# Editing a nanobody against a Streptomyces MarR family regulator

The starting design was a 114-residue nanobody (VHH), modelled against a MarR family winged helix-turn-helix transcriptional regulator from Streptomyces.

Target: MEPGGLAAEWRPRFLRISQAMRRDTQGLAVTITQGAVLSLLRGGPRSVGELARAEGIRPPSMTQIINRMVELGWVARSGPAVRGSHVEITELGNKVWADVTRERVALLAERMDALSDGDRRTLRAALPVLDKLFGPPIS

Starting binder: QVQLQESGGGLVQAGGSLRLSCAASGSDLKDAYMGWYRQAPGKQREFVAISSDKSRFYAGSVKGRFTISRDNAKNTVYLQMNSLEPEDTAVYYCNVYVKAKMYWGQGTQVTVSA

The two are predicted to dock like this:
């Protein structure tokens, strides 16, 4: 199969996957972007600029997201004298990250309950190929 | 669905104490985080304290003065507020976080007079 043909088959499935994930997580306390920020900060403090680049959004939008997460107690800014230089995850933020991660996995597992064992093996076998295609998974 | 019933707000002199209560009802709350946020006039809502069955978290501004506790049999969270200052004046909101969803109470006014 030519790469272009496979890509044409993938595009509508990727759109469906994106739609399904949004619907499954609709109404959760943590947005997709907030969850991604918590995941990145588990690797250490980051600037707003670094977070914005990682998420593909503009820095003013990331600033608004970070301010809300500070209000919620999930993240904190480094030092009172250093405005906007670094953001770090709090102890509460780590607990929120763990709970959201568990819930999102549970929702995906519920979808997988409908699959045969053969289907699940096929999906597992595809994981290394996805890593080649998109890089290592995000925790 | 979770329903929240708050009580215990009121007017108190600086240095005084108040105890807030929030009873939660609804679906399985075993793994719920229960706690308090507050909103002072002209400010955004901010974290105060939250509890799970084994962990307690406090905002720095209230640590040492406020104590969160819960009665799991009654699904009730309490906030003991001691050494109150005028800066603690706010509407206090009960919050429940369970299965990645947040639920909010209607708020109870706490006013600390000089």
């Amino acid at each position: 199969m030519e790469p272009g043909g496979l890509a044409a088959e993938w595009r509508p499935r990727f759109l469906r996957i994106s739609q399904a994930m949004r619907r499954d997580t609709q109404g959760l306390a943590v947005t997709i972007t907030q969850g991604a920020v918590l995941s990145l900060l588990r690797g250490g403090p980051r600037s707003v600029g670094e977070l914005a680049r990682a998420e593909g959004i503009r820095p003013p939008s990331m600033t608004q997201i970070i301010n809300r997460m500070v209000e919620l107690g999930w993240v904190a800014r480094s030092g009172p004298a250093v405005r906007g230089s670094h953001v770090e995850i709090t102890e509460l933020g780590n607990k929120v990250w763990a709970d959201v991660t568990r819930e999102r996995v549970a929702l995906l597992a519920e979808r997988m309950d409908a699959l045969s064992d053969g289907d699940r093996r096929t999906l597992r076998a595809a994981l290394p190929v996805l890593d080649k295609l998109f890089g290592p998974p995000i925790s | 669905q979770v329903q929240l019933q708050e009580s215990g707000g009121g007017l108190v002199q600086a240095g005084g104490s108040l105890r807030l209560s929030c009873a939660a009802s609804g679906s399985d709350l075993k793994d719920a985080y229960m706690g308090w946020y507050r909103q002072a006039p002209g400010k955004q809502r901010e974290f105060v304290a939250i509890s799970s069955d084994k962990s307690r978290f406090y905002a720095g501004s209230v640590k040492g003065r406020f104590t969160i506790s819960r009665d799991n049999a009654k699904n009730t969270v309490y906030l003991q507020m001691n050494s109150l200052e005028p800066e603690d004046t706010a509407v206090y909101y009960c919050n429940v976080y369970v299965k990645a969803k947040m639920y909010w109470g209607q708020g109870t006014q706490v006013t600390v007079s000089a």

Numbering is sequential along each chain rather than by an antibody scheme. Binder framework residues Y37, Q44 and F47 lay against the target's E71–G73 stretch. Binder Y33, I50 and F57 gathered around target L92, while CDR3 reached the target's L28–A29 loop and the helix bearing V96 and D99.

All structures and outcomes were computed predictions, not measurements. Each step edited the best design so far, called the reference.

## 1. F57L/Y97E/A100S

Binder F57 had packed on target E91, L92 and K95, and Y97 on A29, V96 and D99. Binder A100 had touched target L28, V100 and E103 and shared a backbone hydrogen bond with A29. Relative to the reference, F57L/Y97E/A100S was predicted to bind far worse. The variant could not be placed reliably, and no single edit could be blamed.

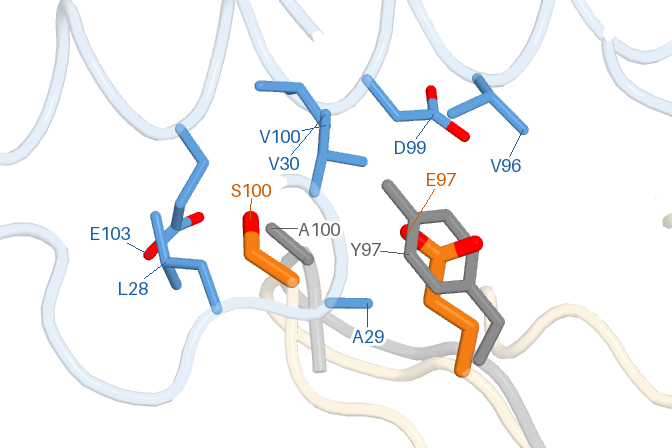
Y97E/A100S overlaid on the earlier pose near target A29, V96 and D99, with old side chains gray, new ones orange and target residues blue. Here and below, any dashes link polar atoms that lie close in one sampled model; the text follows the consensus of the predictions, so the two can differ.

## 2. K99L

Binder K99, in CDR3, had only grazed target L28 and E103. In the K99L variant, predicted recognition of the target was poorer. No dependable pose emerged, and such faint contacts did not explain the loss.

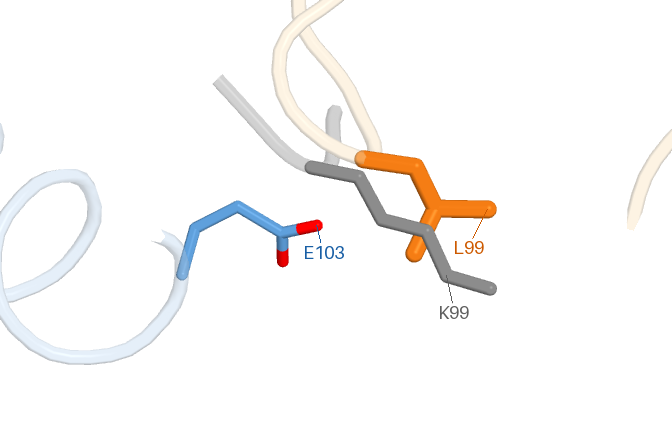
K99L overlaid on the earlier pose beside target E103.

## 3. F57L/Y97K/K99G

Binder F57 and Y97 had both packed on the target's E91–D99 helix, while K99 made little contact. Against the reference, the F57L/Y97K/K99G variant lost on predicted affinity. Its placement was uncertain; giving up two aromatic rings may have contributed.

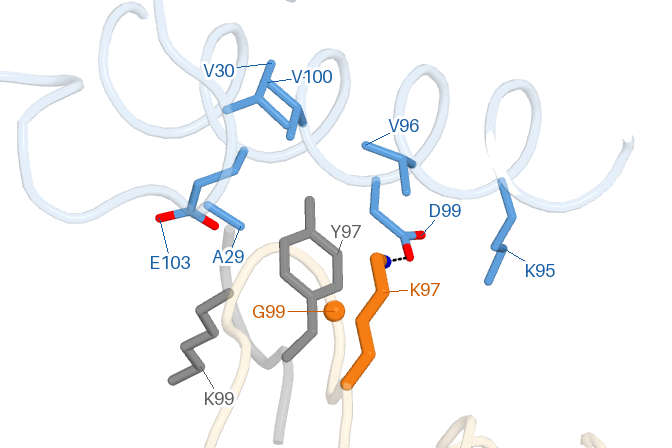
Y97K/K99G with target A29, V96, D99 and E103.

## 4. A100S

Binder A100 had sat against target L28, V100 and E103, its backbone bonded to A29. A100S was expected to leave the binder holding the target less tightly. The pose was again unresolved. Serine keeps the same backbone groups, so its hydroxyl may have suited this partly nonpolar spot poorly.

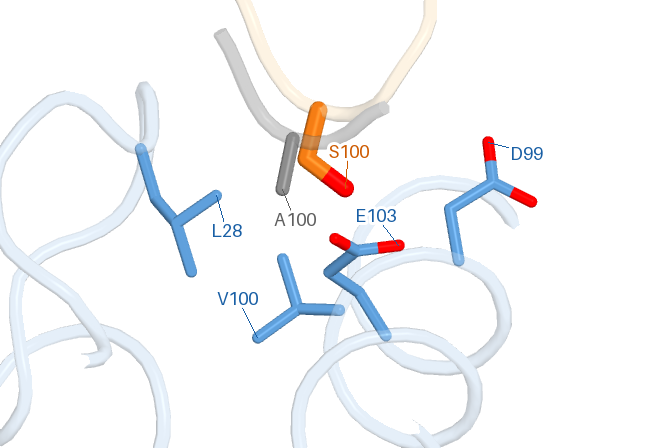
A100S with target L28, V100 and E103.

## 5. S55T

Binder S55, in CDR2, had just brushed target K95. Predicted binding with S55T held about steady. Threonine made no lasting contact, suggesting little was at stake between these small polar residues.

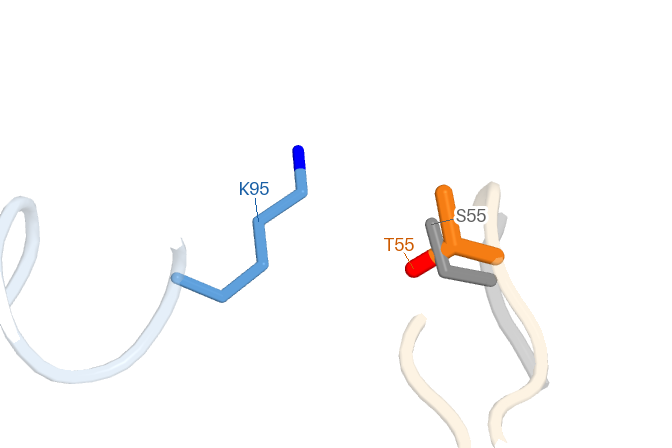
S55T beside target K95.

## 6. I50M

Binder I50, in CDR2, had packed on target L92. Relative to the reference, I50M was predicted to bind better. Methionine touched the same leucine, and its longer, unbranched chain may have fitted more snugly. I50M was carried forward.

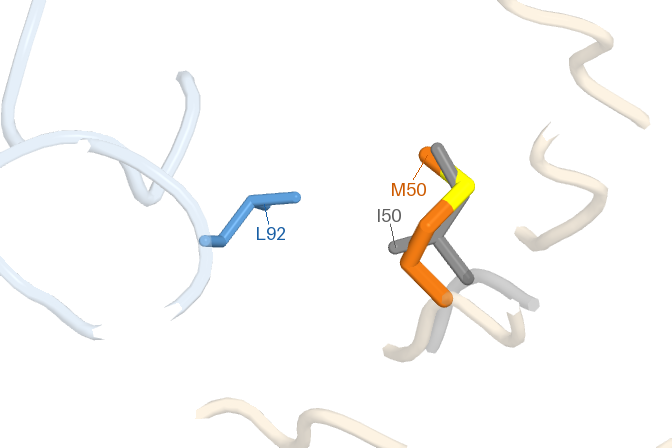
I50M against target L92.

## 7. S55Y/K101E/M102Y

Binder S55 had skimmed target K95, while in CDR3, K101 had packed on target L28 and M102 on A29 and W74. In the S55Y/K101E/M102Y variant, predicted recognition was far poorer. The binder adopted another pose: Y55 met target D99 and R102, Y102 met R68 and E71, and E101 had no steady partner. New hydrogen bonds to target R102 and E71 apparently could not replace the original fit.

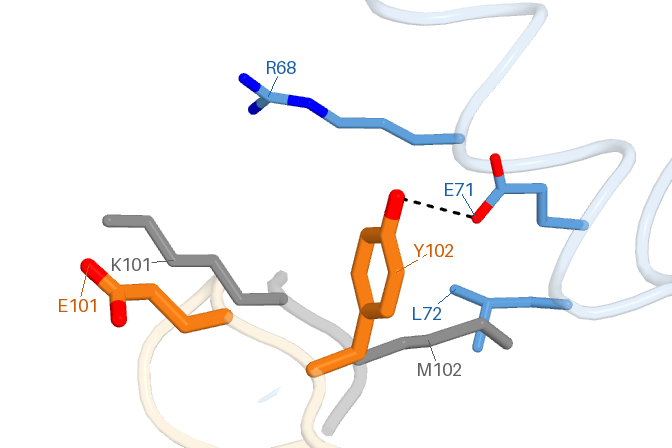
M102Y/K101E near target R68, E71 and L72, with the old binder overlaid on the new pose.

## 8. F57L

Binder F57, in CDR2, had covered target E91, L92 and K95. Against the reference, the F57L variant lost on modelled affinity. Leucine kept E91 and L92 but missed K95. Elsewhere, binder S55 gained a hydrogen bond to target E91, and K101 left target L28. The ring's broader surface probably mattered.

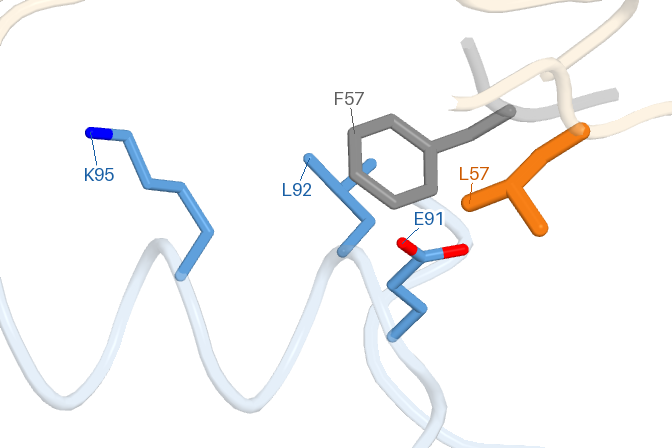
F57L with target E91, L92 and K95.

## 9. S52K

Binder S52, in CDR2, had made no consistent target contact. S52K was expected to leave the binder gripping the target more tightly. Lysine formed a salt bridge with target D99 and packed on K95, despite their like charges. Binder Y33 gained packing on target V96 and hydrogen bonds to the K95 and V96 backbone. Binder Y97 left target V96 and D99, and R45 lost its backbone hydrogen bond to target R68. The salt bridge plausibly drove the gain, and S52K joined the reference.

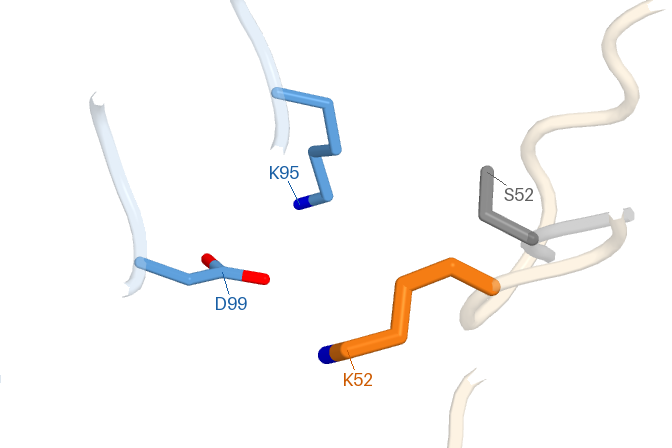
S52K with target K95 and D99.

## 10. M102Y

Binder M102 had nestled against target A29, L72 and W74. With M102Y, the predicted binding verdict worsened. Tyrosine touched the same residues, so contacts alone gave no explanation; a rigid, polar-tipped ring may have fitted this nonpolar patch less well.

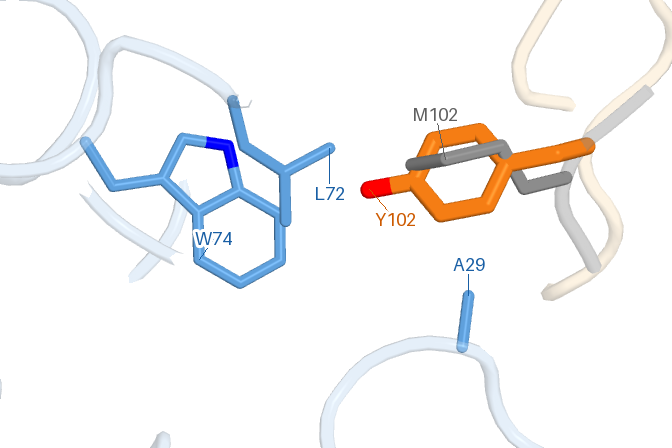
M102Y with target A29, L72 and W74.

## 11. D53L/Y97R/A100S

Binder D53 had formed a salt bridge with target K95, and Y97 had packed on A29 and V30. Binder A100 had touched target L28 and bonded to A29's backbone. Relative to the reference, D53L/Y97R/A100S was predicted to bind worse. L53 lost contact, R97 kept only A29, and S100 merely grazed the target's G27–A29 loop. A100S had been unfavorable alone and may have contributed.

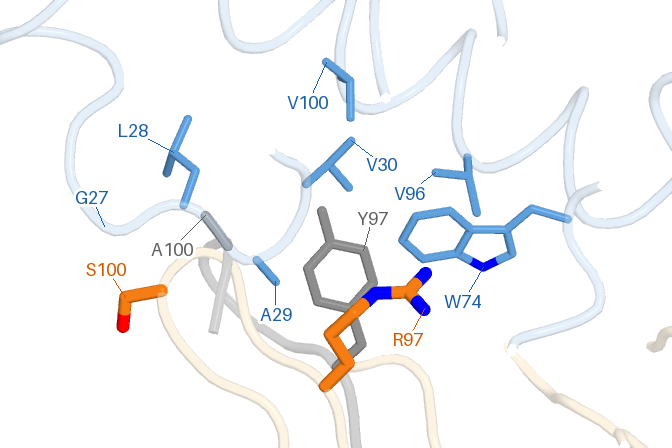
Y97R/A100S near target G27, L28, A29 and V30.

## 12. F57E

Binder F57 still lay across target E91, L92 and K95. In the F57E variant, computed recognition was poorer. Glutamate formed a salt bridge with K95 but lost L92 and sat against the like-charged E91. Binder Y33 also lost target V96. As with leucine, reduced packing was a likely cost, here perhaps compounded by repulsion.

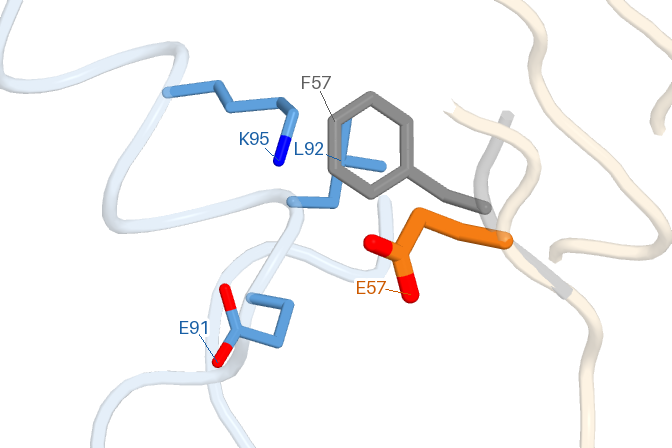
F57E with target E91, L92 and K95.

## 13. D53Q

Binder D53, in CDR2, had paired with target K95. Against the reference, the D53Q variant roughly tied on predicted affinity. Glutamine scarcely reached K95, suggesting that this salt bridge contributed little. D53 stayed.

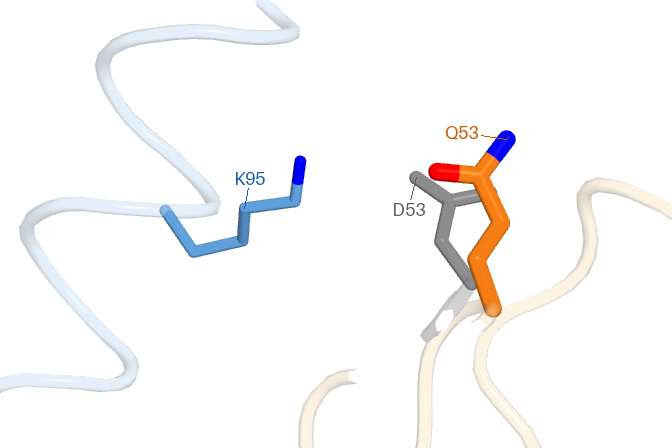
D53Q beside target K95.

## 14. K52W

Binder K52 had packed on target K95 and paired with D99. As modelled, K52W left the binder attached less tightly. Tryptophan kept the packing but could not form the salt bridge. Binder Y33 lost target V96 and a hydrogen bond to D99, while Y97 gained one to D99. Charge seemed more useful here than bulk.

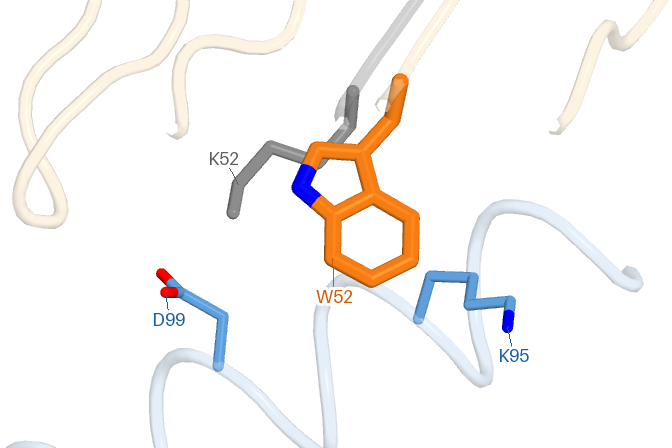
K52W with target K95 and D99.

## 15. Y33F/S55D/Y97M

Binder Y33, in CDR1, had packed on target L92, K95, V96 and D99, hydrogen-bonding to the last three. Binder S55 had no steady partner, and Y97 touched target A29 and V30. With Y33F/S55D/Y97M, predicted binding improved. F33 kept the packing without the hydrogen bonds, D55 formed a salt bridge with target K95, and M97 packed on A29 and V96. Binder K52's like-charged neighbor switched from target K95 to R102. Better nonpolar fit and charge pairing may both have helped, but no edit was isolated. All three were kept.

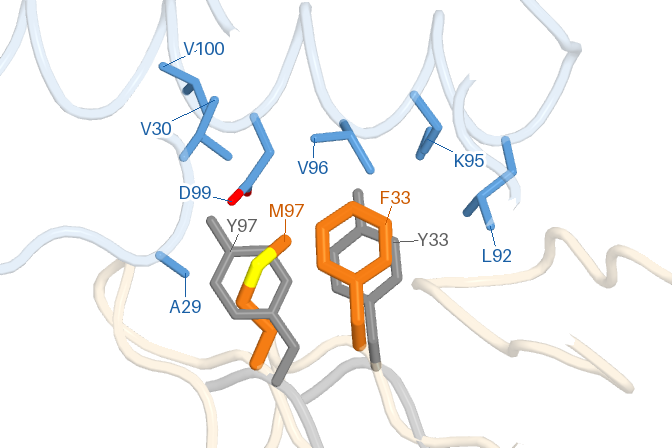
Y33F/Y97M with target A29, L92, K95, V96 and D99.

## What the predictions favored

The best design carried Y33F/I50M/S52K/S55D/Y97M and was predicted to bind far better than the start, with a confidently modelled interface.

Final binder: QVQLQESGGGLVQAGGSLRLSCAASGSDLKDAFMGWYRQAPGKQREFVAMSKDKDRFYAGSVKGRFTISRDNAKNTVYLQMNSLEPEDTAVYYCNVMVKAKMYWGQGTQVTVSA

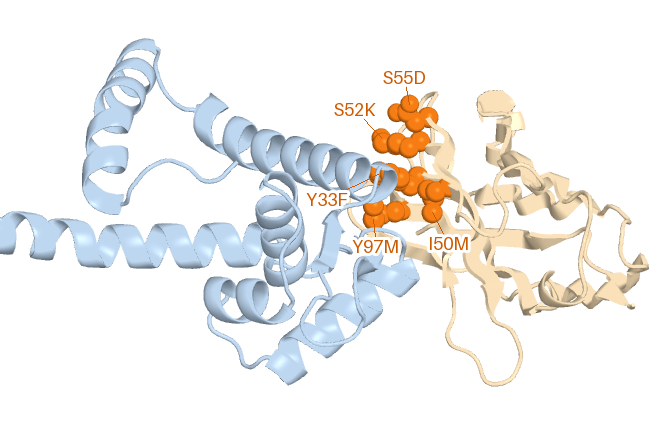
The final complex, with the target pale blue, the binder pale orange and side chains differing from the start as orange spheres.

The predictions favored nonpolar cover around target L92 and V96: methionine at binder position 50, an aromatic ring at 57 and, as part of a combined change, F33 and M97. Beside that patch, they favored lysine at 52 facing target D99. Binder D53 and D55 paired with target K95, though D53 was replaceable and D55 was never tested alone.

At the target's L28–A29 loop and W74, the models preferred a small binder A100 and a flexible, nonpolar M102. Binder Y37, Q44 and F47 held the target's E71–G73 stretch but were never varied.

Binder changes to avoid, by these predictions, were leucine or glutamate at 57, tryptophan at 52, leucine at 99, serine at 100 and tyrosine at 102. Charged residues at 97 appeared only in losing combinations, so they remained suspect.